Reading the interface of a minibinder against a DUF3806 protein

The surface this binder covers is mostly helical, with small and hydrophobic side chains set among acidic ones, and it extends onto a short strand and nearby loops. It belongs to a DUF3806 domain-containing protein from Janthinobacterium. The binder is a 93-residue minibinder. All structures here are predicted, and every outcome is computed from their interfaces rather than measured.

Target sequence: MLSYEQEQLLQQSQTAFDAYYDALGASLVNFVERLGIQPAHEVLTNAAEYLPYIDAAMRTIVIRDESWQWVKTMLGYFIGEYFVQGHAGCWYVETRAESPHFCRTMVGGFEHGLPADAAINPEALALEFLGQSVPRELAALIAQAQARAA

Starting binder sequence: SDFSEITKGLTLDEILMVLEKAKKILEDLGFKNNSDVKSDVLTEKELKLVEKGRKKFKDEVGGYPPEKAENMVDAFVRFAKAYIVMKRRKKKN

Computed backbone of the complex, before any changes:
Amino acid sequence: MLSYEQEQLLQQSQTAFDAYYDALGASLVNFVERLGIQPAHEVLTNAAEYLPYIDAAMRTIVIRDESWQWVKTMLGYFIGEYFVQGHAGCWYVETRAESPHFCRTMVGGFEHGLPADAAINPEALALEFLGQSVPRELAALIAQAQARAA
Amino acid sequence: SDFSEITKGLTLDEILMVLEKAKKILEDLGFKNNSDVKSDVLTEKELKLVEKGRKKFKDEVGGYPPEKAENMVDAFVRFAKAYIVMKRRKKKN
Repeated sequence: MLSYEQEQLLQQSQTAFDAYYDALGASLVNFVERLGIQPAHEVLTNAAEYLPYIDAAMRTIVIRDESWQWVKTMLGYFIGEYFVQGHAGCWYVETRAESPHFCRTMVGGFEHGLPADAAINPEALALEFLGQSVPRELAALIAQAQARAA
Repeated sequence: SDFSEITKGLTLDEILMVLEKAKKILEDLGFKNNSDVKSDVLTEKELKLVEKGRKKFKDEVGGYPPEKAENMVDAFVRFAKAYIVMKRRKKKN
């Protein structure tokens, strides 16, 4: 069912996903430490507890152009982990060519609180957040994303 | 909540080193993700593996001041448990 070009893109995306996921733990710990939120290690198992603090830290912070990609990636990790940890989900690459998310890194497979077939794109949500005018509202954005996925 | 207590007195570099050691030591001890359940609850086998890793890591940090070594070991245990849970959360290709 996949064309040659689609198979190549999927292989590239799956390789990138492996590297992306391998860096998740150290990246999130680094992120919350740099925001001054301690202890950083619980973000890997209890991300929801960090949301009020990350929301507060990001509300009015000025994000320089050279840091923008890094912040986007860190927010993607946090948003994805928020949903994965909160709803017993998993990270995956969308392999269906008919999906508007084909080859994107997604979270889904939720066991409770969201439909099992719900799909959330953490990078797209990070972009949406970074597009907000100050003051930003991460907790509200996450609540809206959850409502849309339900 | 007292978020700062366990990592207190550790630099960022030390925290990241402990995280990497937790991954490496568990892998060297033969950790494999055999759970079909995406629960955050570790099995008895996984808890025993974390304890084996804790003892090994405690020996490795014996050169640090006692208070810092204890904080590093505590962080190690938390990171080892988190690593096990994280391995359940990646869908295979």

At the start, the binder's first helix lies by target P39 and H41, and its second rests on target A26, V29 and E33. The fourth runs from target H41 toward Y21 and ends in a tail that pairs with the target strand at W91. A binder loop also reaches target E111. Each candidate below is compared with its parent, the best design up to that point.

What does R78→F do in the binder's fourth helix, where arginine lies against target H41 and forms a salt bridge with target E42?

Prediction: a large gain, and this candidate becomes the parent. Phenylalanine keeps the H41 contact and adds target T45. A few contacts disappear elsewhere, including a salt bridge from binder R89 to target E81. A flat, nonpolar ring probably fits the histidine and threonine well enough to outweigh the loss of charge pairs, which must compete with water.

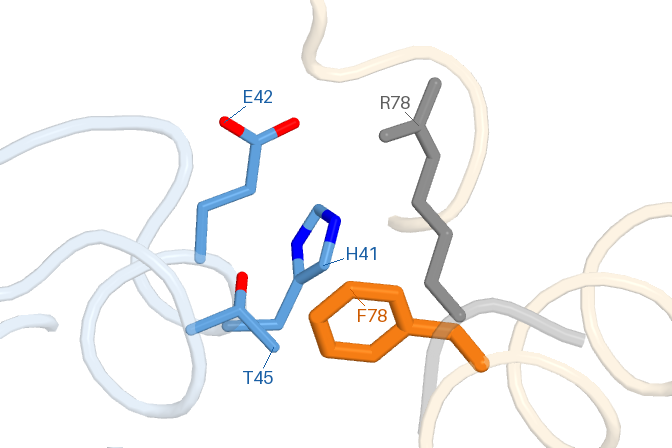
R78→F beside target H41, E42 and T45, with the old side chain in gray, the new one in orange and target residues in blue. The close-ups each come from a single predicted structure, whose polar contacts are dashed; the description keeps to bonds found in a majority of the models.

How does V37→T fare at a binder loop position that has no consistent contact with the target?

Prediction: a gain, so T37 joins F78 in the parent. Threonine hydrogen-bonds to target E111, and the backbone of neighboring binder K38 now does too. Threonine has nearly the shape of valine, so it likely supplies a partner for the glutamate without crowding the loop.

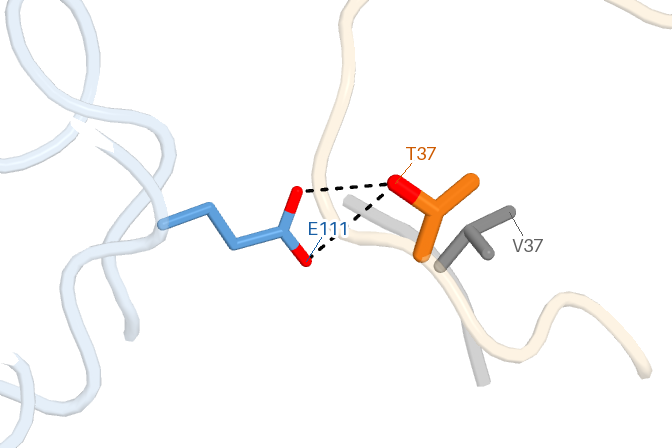
V37→T next to target E111.

At the binder's C-terminus, asparagine rests against target Q14. What follows from N93→R?

Prediction: essentially no change, and the parent stays. Arginine still touches Q14 and adds a salt bridge to target D18. A charge pair at a chain end may be too exposed and mobile to count for much.

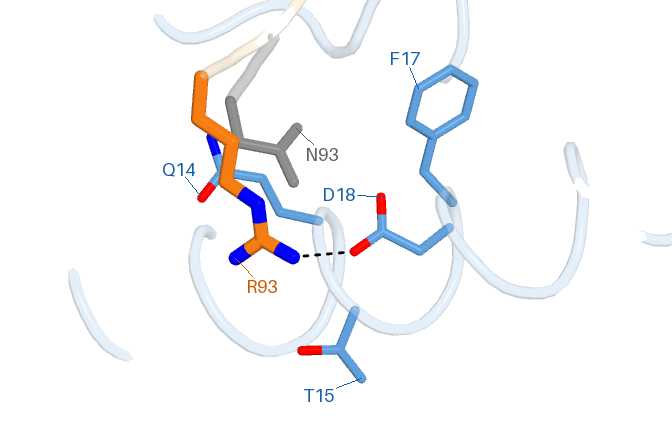
N93→R with target Q14, T15, F17 and D18.

Binder loop residue K38 touches target A88, G89 and C90, hydrogen-bonds to the backbone of G109, and holds E111 through packing, a salt bridge and a backbone hydrogen bond. What happens with K38→I?

Prediction: level with the parent, which keeps its lysine. Isoleucine stays against target A88, G89 and E111, but the polar links go, as does the bond from binder T37 to E111. Binder K90 adds packing against target D18. Nonpolar contact may compensate, though the contacts alone do not explain so even a result.

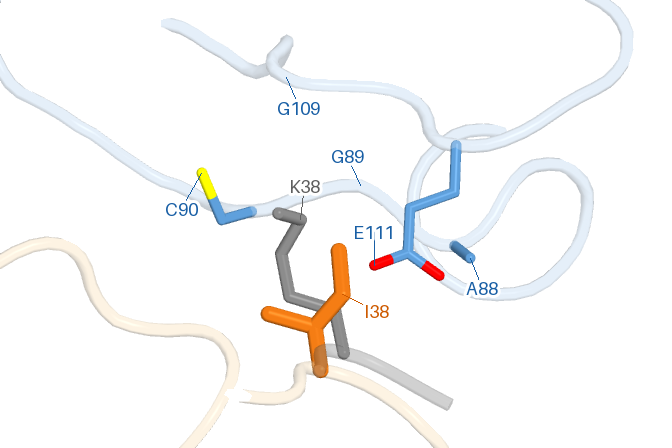
K38→I among target A88, G89, C90, G109 and E111.

Binder R89, at the end of the fourth helix, leans on target V84 and pairs its backbone with that of target W91. How does R89→I compare?

Prediction: a large loss, and the mutation is dropped. The candidate cannot be placed reliably on the target, so there are no new contacts to read. One possibility is that a short, branched side chain is a poor substitute for long, positively charged arginine where the helix meets the tail.

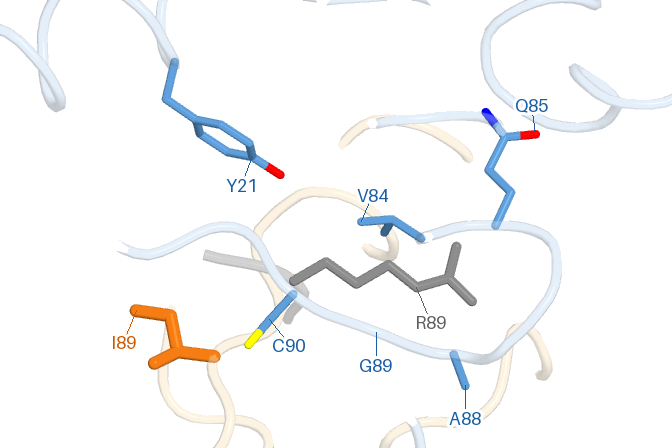
R89→I laid onto the parent's pose, with target Y21, V84, Q85, A88, G89 and C90.

In the binder's second helix, L12 sits against target E33. What is the effect of L12→K?

Prediction: a loss, so leucine stays. Lysine hydrogen-bonds to target N30 and gives up the E33 contact, forming no salt bridge despite the opposite charges. Glutamate has a nonpolar stem, and covering it with leucine may be worth more than an exposed hydrogen bond.

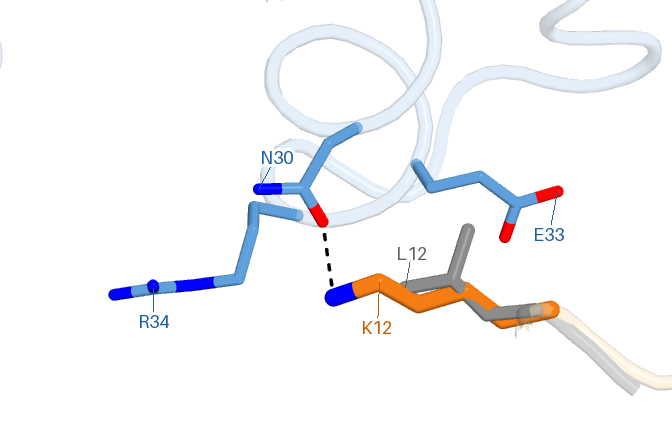
L12→K near target N30, E33 and R34.

What about N93→T, which puts a small hydroxyl side chain where the binder's terminal asparagine meets target Q14?

Prediction: neither gain nor loss, leaving the parent as it is. Threonine makes the same contact with Q14, which suggests that the asparagine amide has no special role.

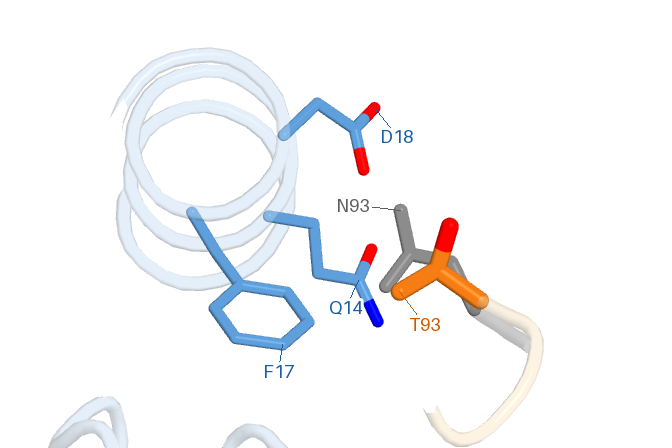
N93→T with target Q14, F17 and D18.

How does the binder respond to R89→H, at the arginine that touches target V84 and shares a backbone hydrogen bond with target W91?

Prediction: this one is a loss and is not kept. Histidine preserves both interactions, so the contacts do not account for the drop. It is shorter than arginine and usually neutral, so reach or charge may matter.

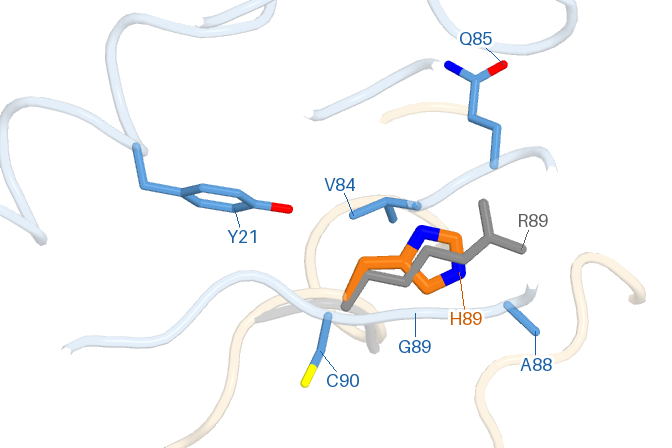
R89→H with target Y21, V84, Q85, A88, G89 and C90.

Binder L19, in the second helix, covers target A26. What comes of L19→R?

Prediction: a large loss, and the parent retains leucine. Arginine touches target G25 and A26, but binder L16 leaves target V29, binder K23 loses its bond to the backbone of target D22, and binder F3 leaves target E42. New contacts from binder R89 to target L44, E81 and Q85 do not make up for it. Glycine and alanine offer no countercharge, and accommodating arginine there probably shifts the helix.

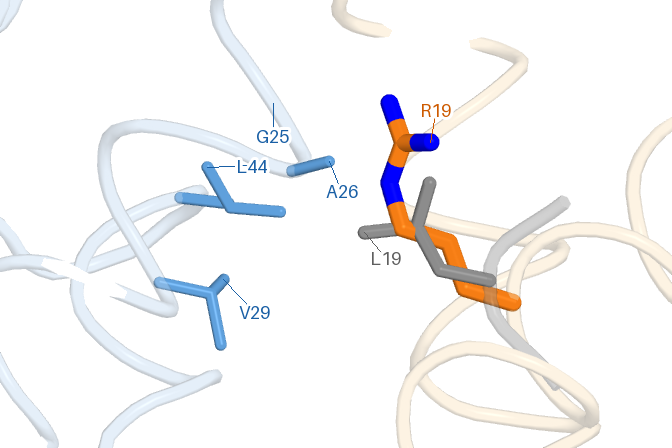
L19→R facing target G25, A26, V29 and L44.

Leucine is a common helix residue. What does R89→L do in place of the binder arginine that contacts target V84 and the W91 backbone?

Prediction: the loss is large, and R89 remains. No dependable bound arrangement emerges for this candidate. Since leucine suits helices, helix preference alone is unlikely to explain this position, and a hydrophobic partner for V84 seems insufficient.

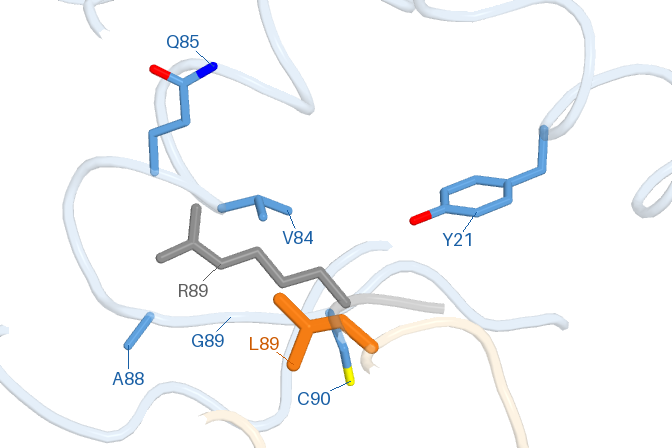
R89→L with target Y21, V84, Q85, A88, G89 and C90.

Binder D28 lies in the second helix and makes no regular contact with the target. Where does D28→E land?

Prediction: no appreciable change, and the parent stands. Glutamate is also out of steady contact. Keeping the charge while adding one carbon away from the interface presumably leaves the binding face as it was.

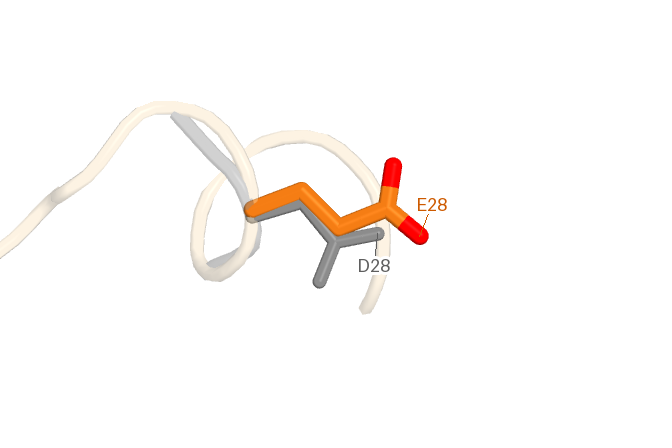
D28→E, with no target residue near enough to be drawn.

What if R89→Y sets an aromatic ring where the binder's arginine meets target V84 and pairs with the backbone of target W91?

Prediction: a large loss, so tyrosine is set aside. It keeps both contacts and adds target A88. Binder K38 gains a hydrogen bond to the A88 backbone, but binder T37 and K38 lose their polar links to target E111. The ring may displace that loop, yet K38→I shed those links at no evident cost, so the missing arginine is probably part of the explanation.

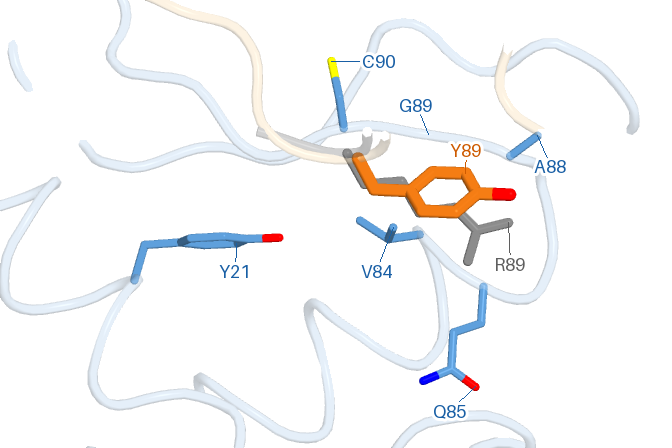
R89→Y with target Y21, V84, Q85, A88, G89 and C90.

In the binder's first helix, the backbone of S4 hydrogen-bonds to target E42. How does S4→Y turn out?

Prediction: about even, and serine is retained. Tyrosine lies against target Q38 and P39, while the bond to E42 disappears. The added packing and the lost hydrogen bond may roughly cancel.

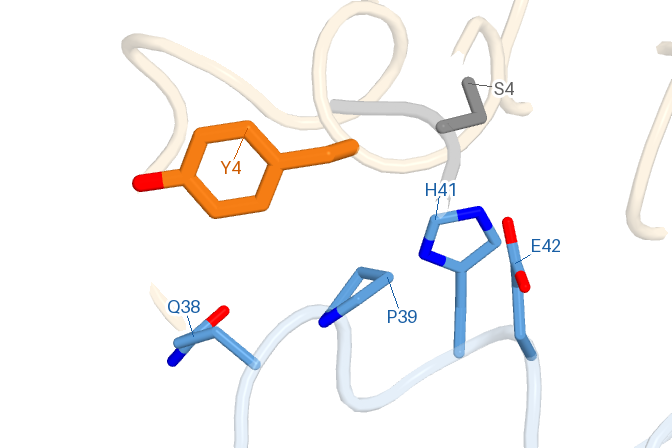
S4→Y beside target Q38, P39, H41 and E42.

What does a negative charge do at the binder's tip, with N93→E replacing the asparagine that touches target Q14?

Prediction: little difference, so the parent carries on. Glutamate loses the Q14 contact and sits near the like charge of target D18. With positive, neutral and negative replacements all faring alike, this position appears to contribute little.

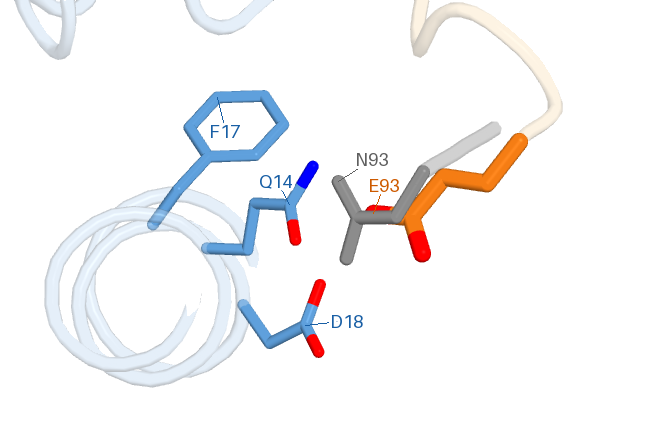
N93→E with target Q14, F17 and D18.

Binder M86, in the fourth helix, nestles against target L24 while its backbone hydrogen-bonds to target Y21. What results from M86→F?

Prediction: a loss, and methionine keeps its place. Phenylalanine holds both interactions and adds packing against Y21, which also gains a hydrogen bond from the backbone of binder R89. Those contacts do not explain the decline. A rigid ring may simply fit this space less comfortably than flexible methionine.

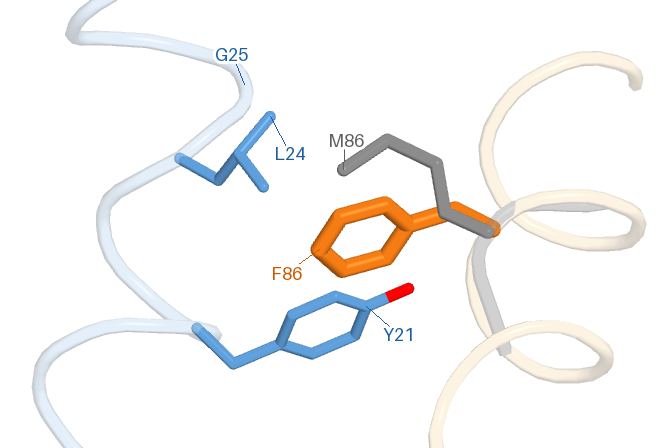
M86→F against target Y21, L24 and G25.

R89→E reverses the charge of the binder residue that sits on target V84 and bonds to the W91 backbone. How does it fare?

Prediction: a large loss, leaving arginine in the parent. The binder's placement is too uncertain to interpret. Repulsion from nearby target E81 is plausible, but neutral replacements also lose ground, so the broader inference is that this site prefers arginine's combination of length and positive charge.

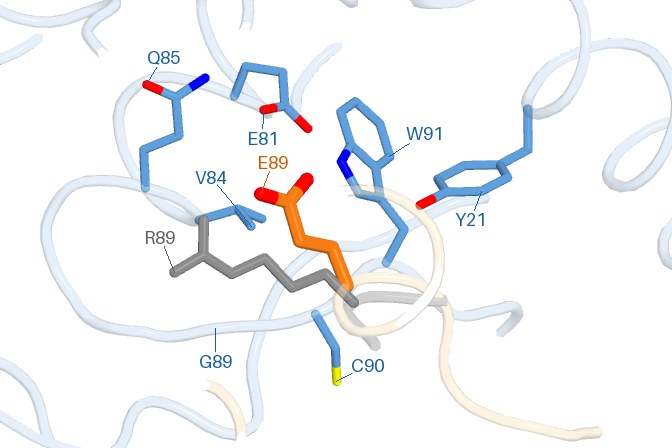
R89→E with target Y21, E81, V84, Q85, G89, C90 and W91.

In the current parent, F3 of the binder's first helix touches target P39, E42 and Y50. What does F3→S bring?

Prediction: a gain, and the mutation is kept. Serine gives up the ring's packing but hydrogen-bonds to target E42, while its backbone bonds to target H41. A small polar side chain probably lets the start of the helix settle against these two residues.

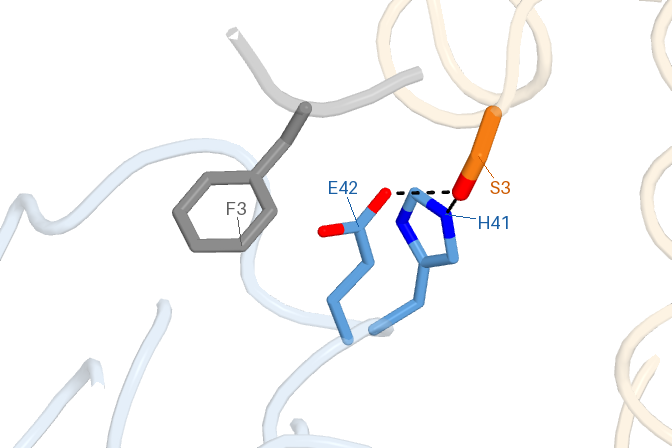
F3→S beside target H41 and E42, with the old binder laid onto the new pose.

The best design in the series is R78→F + V37→T + F3→S. It shows a large predicted gain over the start, and its interface is modelled with confidence.

Final binder sequence: SDSSEITKGLTLDEILMVLEKAKKILEDLGFKNNSDTKSDVLTEKELKLVEKGRKKFKDEVGGYPPEKAENMVDAFVFFAKAYIVMKRRKKKN

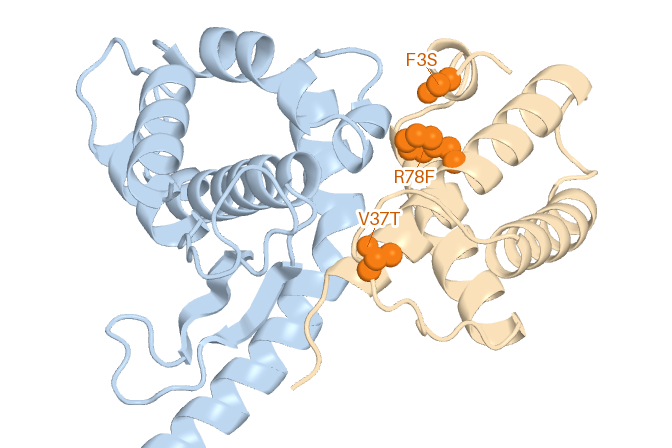
The whole final complex, with the target in pale blue, the binder in pale orange and side chains that differ from the start as orange spheres.

For this target, the predictions favor nonpolar side chains over the helical face: binder F78 against target H41 and T45, L19 over target G25 and A26, L12 along target N30 and E33, and flexible M86 by target Y21 and L24. Binder L16 and F79 add to that surface, though no candidate tests them. At the edges, the favored side chains are small ones that offer a hydroxyl to a glutamate, with binder S3 meeting target E42 and binder T37 meeting target E111. Beside target V84 and W91, arginine at binder position 89 outranks every replacement tried.

The predictions argue against replacing that arginine, putting a positive charge at binder position 12 or 19, or placing phenylalanine at 86. Binder positions 4, 28, 38 and 93 tolerate the mutations tried without benefiting from them. An extra contact or salt bridge does not reliably improve predicted binding here, and what seems to count is how well each side chain suits its own patch of the target.